# Substitutions in a minibinder against PqqD

The target was coenzyme PQQ synthesis protein D (PqqD) from Pseudonocardiaceae, possibly a single domain of the protein. Its site comprised a run of strands, their connecting loops and an adjoining helical surface.

Target sequence: MRVRDDMSAVHTEYGVVLLDETRGRYWKLSATAGIVLDALRDGGTEADAVAELTNRFAVDEQRAHRDVRALVTRFGELGVVQA

Starting binder, 93 residues: NKKEKEEEEDENYPLSLYGEMSKEEILEFLRKLLKHEKNKKIRKLISEAMKLLKEVMEAEDEGVNPEELKKLEKRFRKILRKLIKAIQKEQAQ

Here is the predicted structure of the unmutated complex.
């Protein structure tokens, strides 16, 4: 699973904007969702994203795993990631 | 769930996809970026993106033919792509 090449993320202090350059659609993400997206874009797995979250935030691994799975499912529904 | 951790103790954690942005929301986002951006080249790209987005919004309201609207939207996406790359390059340094 990986983030599509035509997806771009802009990280700012005001949030993260995800852009589908091909379809001209734009989404707002939390900063933490942006961290997950970047981990998957850099060739990482869901486990890598979970590790990034648990390393940066006071969240346990089981909670982070559930949250990442839910987000990835949502990304799949929106066409952000491909199998 | 760790019993030591409260579910909402860290506002930075919420792992959320908030939703699709309207053009008005994108314009407001660009305005906020411009307000705090000091890099002259990036400021110029933000201003160009905002101008084009306003033109797209105006064209939609006026009901211009689909081909003209599509051309404007493509120009907006091209400028936005340049802006994103410039921001990412600055953040990587």
């Amino acid at each position: 699973m990986r983030v599509r090449d035509d997806m771009s993320a802009v990280h700012t202090e005001y949030g993260v904007v995800l852009l589908d350059e091909t379809r001209g659609r734009y989404w707002k993400l939390s900063a933490t969702a942006g961290i997950v997206l970047d981990a998957l874009r850099d060739g990482g797995t869901e486990a890598d994203a979970v590790a990034e979250l648990t390393n940066r935030f006071a969240v346990d691994e089981q909670r982070a795993h559930r949250d990442v799975r839910a987000l990835v499912t949502r990304f799949g529904e929106l066409g952000v990631v491909q199998a | 769930n760790k019993k030591e951790k409260e579910e909402e103790e860290d506002e930075n954690y919420p792992l959320s996809l908030y939703g699709e942005m309207s053009k008005e929301e994108i314009l407001e986002f660009l305005r906020k970026l411009l307000k705090h951006e000091k890099n002259k080249k990036i400021r110029k790209l933000i201003s160009e993106a905002m101008k084009l987005l306003k033109e797209v919004m105006e064209a939609e309201d006026e009901g211009v033919n689909p081909e003209e609207l599509k051309k404007l939207e493509k120009r907006f996406r091209k400028i936005l792509r340049k802006l994103i790359k410039a921001i990412q390059k600055e953040q990587a340094q």

A binder loop and strand lay along target residues 25–33, while the binder's first and third helices faced the preceding stretch. All structures and binding outcomes below were computed, and none was measured. Each variant was compared with the parent sequence, the best design up to that point.

## The third helix and the strand

R77V was predicted to leave binding about where it was. In the binder's third helix, arginine had hydrogen-bonded to the backbone of target E21 and rested against target G24, whereas valine simply packed against E21. The hydrogen bond therefore appeared dispensable. The parent sequence was retained.

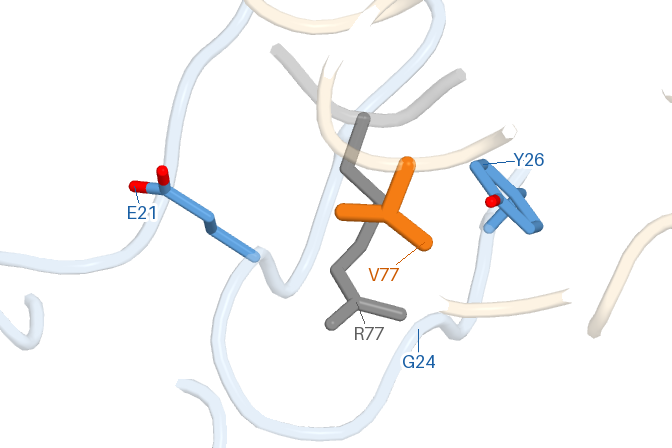
R77V beside target E21, G24 and Y26, with the old side chain gray, the new one orange and target residues blue. Dashes in these pictures mark polar contacts in a single prediction; only those that persist from model to model count as bonds in the text.

When E20I+F76L was introduced, the computed verdict was impaired binding. E20, on the binder strand, had formed a salt bridge with target R25 and lain against W27, while binder F76 only grazed target Y26. The variant could not be placed reliably on the target, so its contacts offered no explanation, and it was discarded.

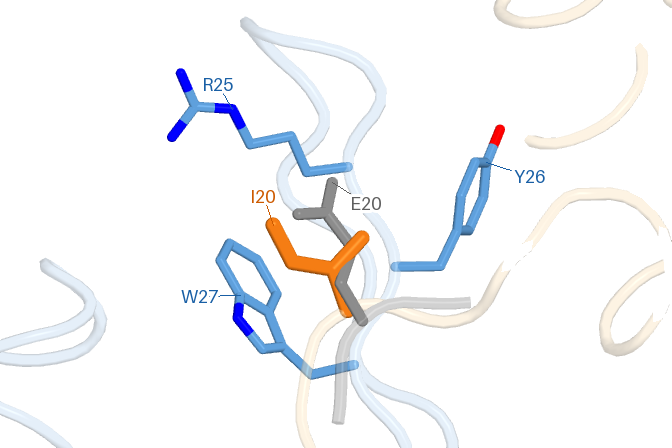
E20I with target R25, Y26 and W27.

## The loop and the start of the strand

S16V+G19H raised predicted binding. Binder S16 had made backbone hydrogen bonds with target S30. Valine instead bonded through its backbone to target T32 and packed against A33, D67 and L71, a surface that binder L15 had occupied at the start. The loop thus seemed to have slid by a residue, with L15 now bonding to target S30.

Binder H19 kept glycine's backbone pairing with target K28 and added side-chain packing against it. Either substitution could have contributed, and the variant became the parent sequence.

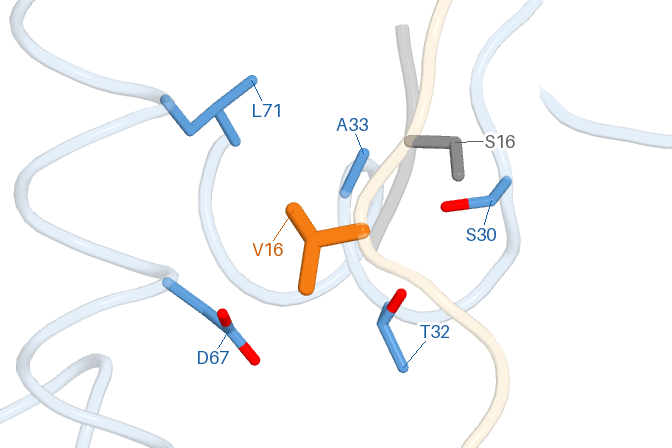
S16V with target S30, T32, A33, D67 and L71.

Adding K5I+N12G was expected to make binding tighter. Binder position 5 had no stable target contact in either form, and position 12 merely brushed target F57 and A58 both before and after. The contacts did not explain the gain, although glycine might have eased a turn in the loop. Both substitutions were carried forward.

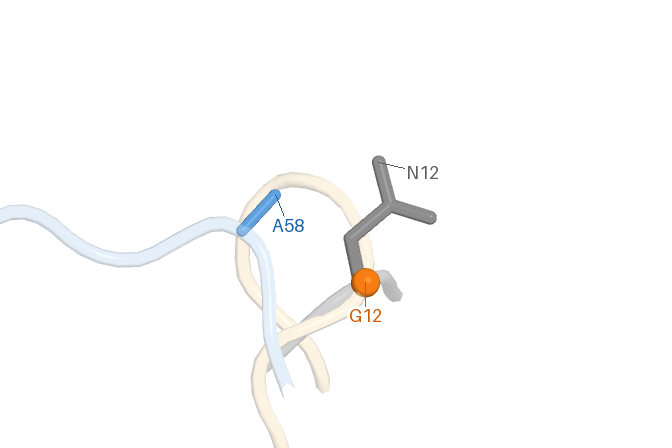
N12G near target A58.

## The first helix and the loop–strand segment

With I26L, the binder was modelled to hold the target much as before. Both isomers packed from the first helix against target Y26, consistent with a hydrophobic contact that tolerated either shape. The parent sequence kept isoleucine.

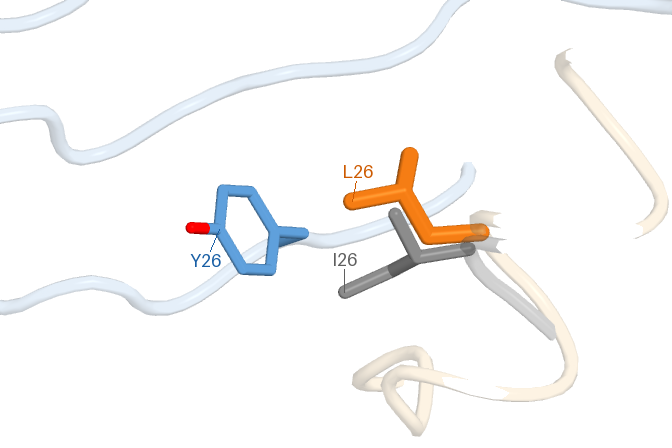
I26L beside target Y26.

For L15Q+F29H, predicted binding went down. Binder Q15 preserved the backbone hydrogen bonds to target S30 and T32, and H29 still met target T12 and V17, but binder Q91 lost its bond to the backbone of target H11. Both substitutions made a hydrophobic side chain more polar, which may have weakened packing, though their effects could not be separated. Neither was kept.

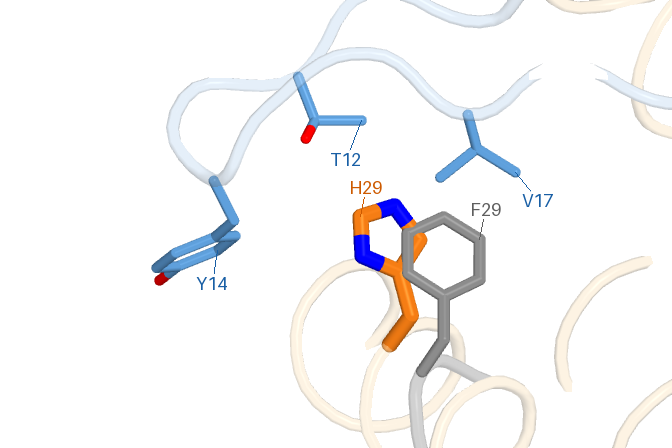
F29H with target T12, Y14 and V17.

Introducing L15F+Y18H brought a large predicted impairment. In the parent sequence, binder Y18 lay against target W27, L29, L71, R74 and L78 and hydrogen-bonded to R74. Histidine retained only the R74 contacts, and binder residues 15 and 16 both lost their backbone bonds to target T32. A smaller, polar ring probably covered the hydrophobic patch poorly, while phenylalanine may have disturbed the loop. The variant was discarded.

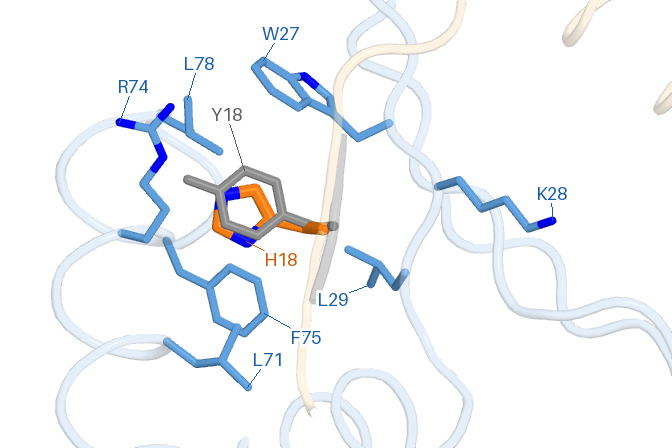
Y18H with target W27, K28, L29, L71, R74, F75 and L78.

H19G lowered computed binding. This reversion preserved the backbone pairing with target K28 but removed the side-chain packing. The loop also drifted toward its starting arrangement: binder P14 lost its packing on target T32 and F57, and binder L15 returned to target T32 and V36. The single substitution isolated a benefit of histidine, plausibly from covering K28 and making the strand less flexible. H19 stayed in the parent sequence.

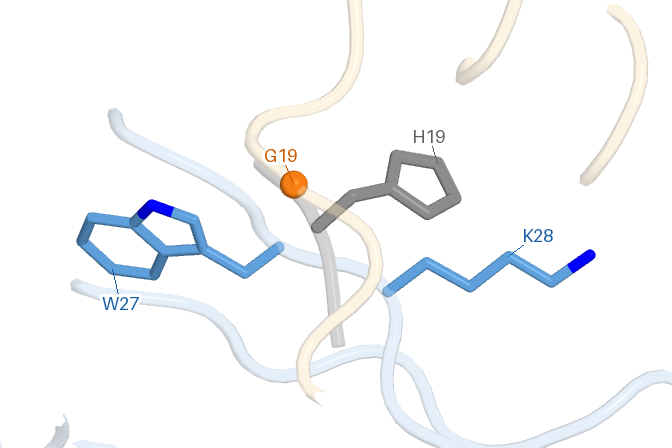
H19G beside target W27 and K28.

## The flanks of the site

Adding E20Q+K32E was predicted to make little difference to binding. Glutamine gave up the salt bridge with target R25 but still packed on W27, and binder residue 32 largely withdrew from target Y14. Neither the charge pair nor the lysine contact seemed essential, so a lost salt bridge alone was an unlikely explanation for the earlier E20I+F76L result. The parent sequence was unchanged.

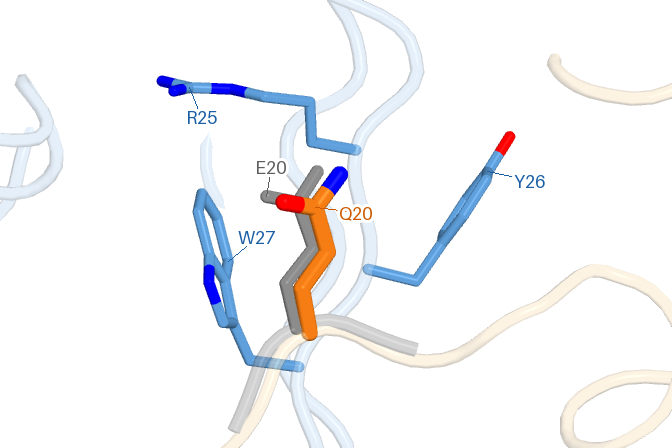
E20Q with target R25, Y26 and W27.

With E11W+Q91Y, the binder was expected to bind less avidly. Binder position 11 scarcely reached target A58 in either form. In the third helix, Q91 had hydrogen-bonded to the backbone of target H11, whereas tyrosine found no lasting contact. The lost bond, or the exposure of aromatic rings with no partner, could have accounted for the decline. The pair was not adopted.

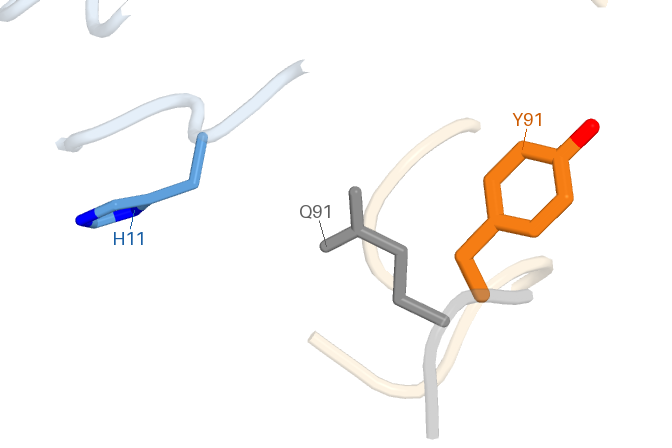
Q91Y near target H11.

## The strand and its neighboring helices

For Y18M+R77V, predicted binding went up. Binder M18 kept the packing on target W27, L29, L71 and L78, also reached F75, and hydrogen-bonded to R74 through a backbone group. Binder V77 again packed on target E21 in place of arginine's hydrogen bond, and binder V16 lost its backbone bond to target T32.

R77V alone had been neutral in the starting design, which pointed to methionine, whose flexible chain may have fitted the patch better than a rigid ring. That inference rested on different backgrounds, however. Both substitutions entered the parent sequence.

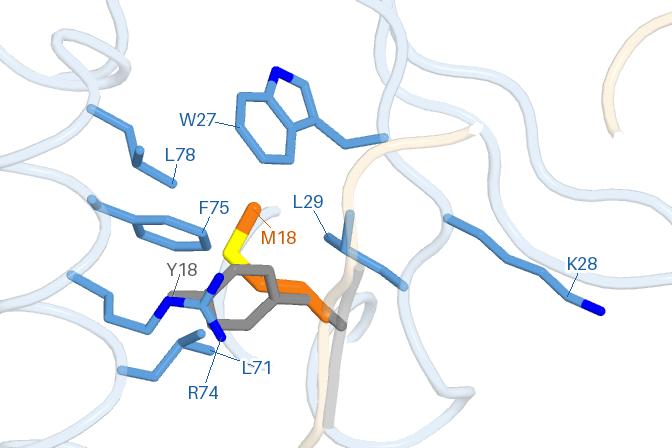
Y18M with target W27, K28, L29, L71, R74, F75 and L78.

When I26V+K32G was introduced, the modelled verdict was essentially no change. Valine still touched target Y26, glycine replaced lysine's packing on target Y14 with a backbone hydrogen bond, and binder V77 gained contact with target L19. These adjustments may have offset the smaller side chains. The parent sequence was retained.

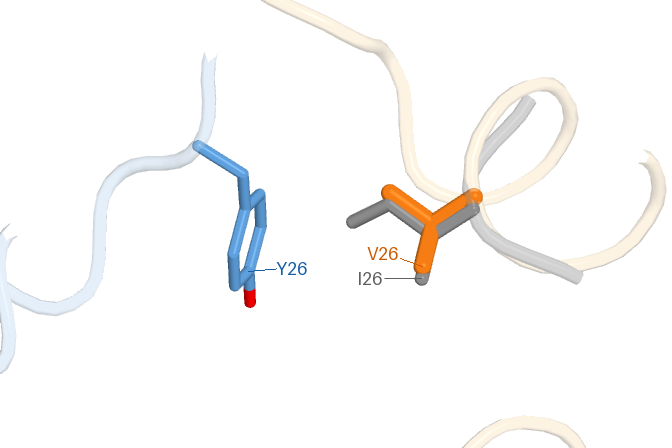
I26V beside target Y26.

M18A+Q88R sharply lowered predicted binding. Alanine was too short to reproduce methionine's packing on target W27, L29, L71, F75 and L78. In the third helix, binder R88 only skimmed target S8 and A9, losing glutamine's hydrogen bond to the A9 backbone. Vacating the hydrophobic patch was a likely cause, but was not tested separately. The variant was discarded.

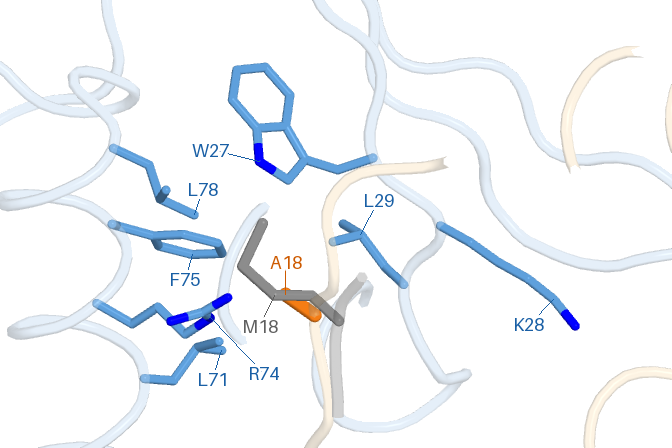
M18A with target W27, K28, L29, L71, R74, F75 and L78.

## The loop and the edges of the interface

Adding G12E+E20K was expected to leave binding about the same. Binder residue 12 remained at the fringe of target F57 and A58, so glycine did not appear necessary there. Binder K20 lost the salt bridge with target R25 yet kept the W27 contact. Tolerance of this charge reversal suggested that an unbranched chain lying on the tryptophan mattered more than charge. Neither substitution was carried forward.

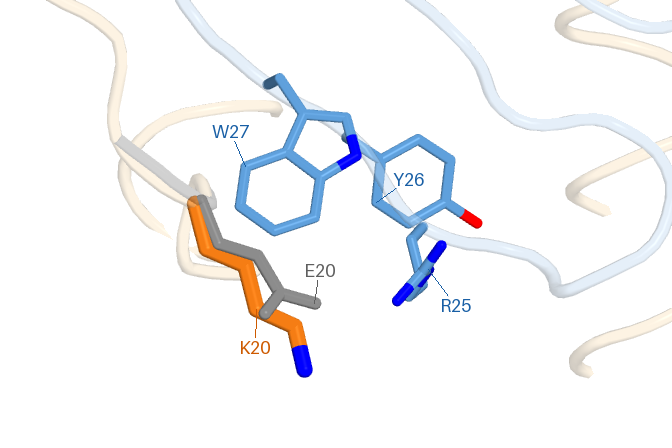
E20K with target R25, Y26 and W27.

With P14Q+Q88Y, the binder was predicted to bind far less avidly. Binder P14 had packed on target T32 and F57 and made a backbone hydrogen bond to T32, whereas glutamine hardly contacted T32. Binder Y88 lost the bond to target A9, and new packing of binder Y13 on target L53 did not compensate. Proline may have held the loop in shape, although both large declines involving Q88 also implicated that residue. The parent sequence stood.

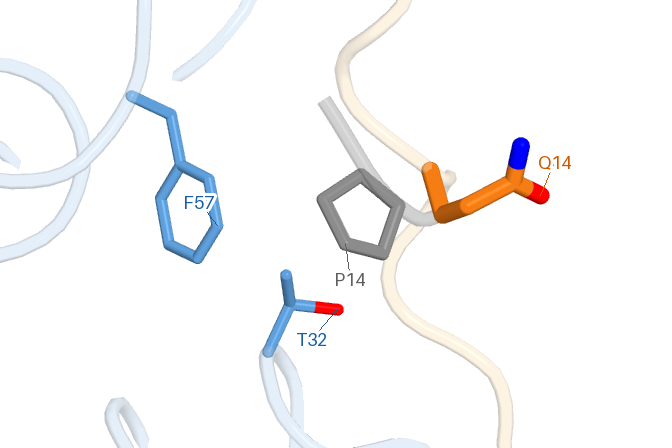
P14Q with target T32 and F57.

I26L, now on the parent sequence containing M18 and V77, raised computed binding. Leucine still packed on target Y26, but the third helix adjusted: binder F76 and L80 left Y26, while binder V77, I84 and Q88 gained packing on target L19, A9 and V10, respectively. Because the same substitution had earlier been neutral, its benefit seemed to depend on its surroundings, perhaps through reseating of that helix. It was kept.

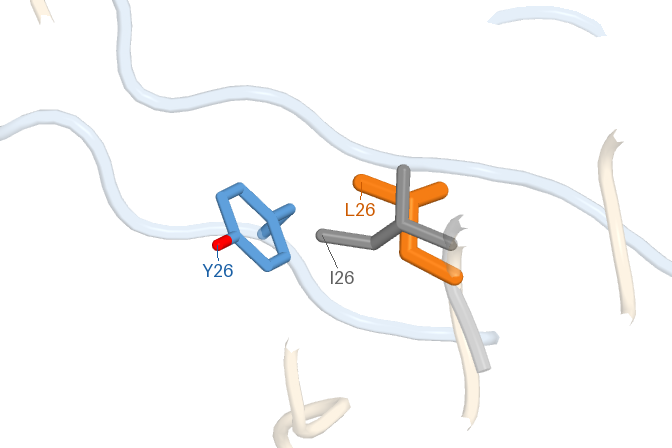
I26L beside target Y26.

## The complete interface

This last variant was the best overall, carrying K5I+N12G+S16V+Y18M+G19H+I26L+R77V. Its interface was modelled with confidence, and its predicted binding was far better than that of the starting design.

Final binder: NKKEIEEEEDEGYPLVLMHEMSKEELLEFLRKLLKHEKNKKIRKLISEAMKLLKEVMEAEDEGVNPEELKKLEKRFVKILRKLIKAIQKEQAQ

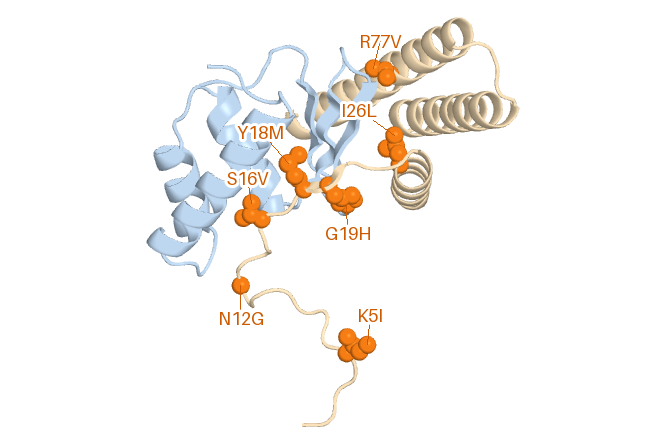
The final complex, with the target pale blue, the binder pale orange and side chains that differ from the start as orange spheres.

The predictions favored a binder whose backbone paired with target Y26, K28 and S30. Along this segment they favored a long, flexible hydrophobic residue at binder position 18 for the patch around target L29, L71, F75 and L78, and histidine over glycine at 19, against target K28. In the preferred loop, binder P14 met target T32 and F57, V16 met target A33 and L71, and Y13, never varied, hydrogen-bonded to target D67.

On the helices, the favored designs placed binder L26 on target Y26, F29 on target V17, and aliphatic residues at 77, 80 and 84 on target L19. They kept glutamines at binder 88 and 91 for the backbone of target A9 and H11. Charge at binder 20, 32 and 77 mattered little.

The predictions argued against glycine at binder 19 and, on the evidence of paired substitutions only, against small or polar replacements for the hydrophobic residue at 18, replacement of P14, L15, F29 or either glutamine, and the E20I+F76L combination.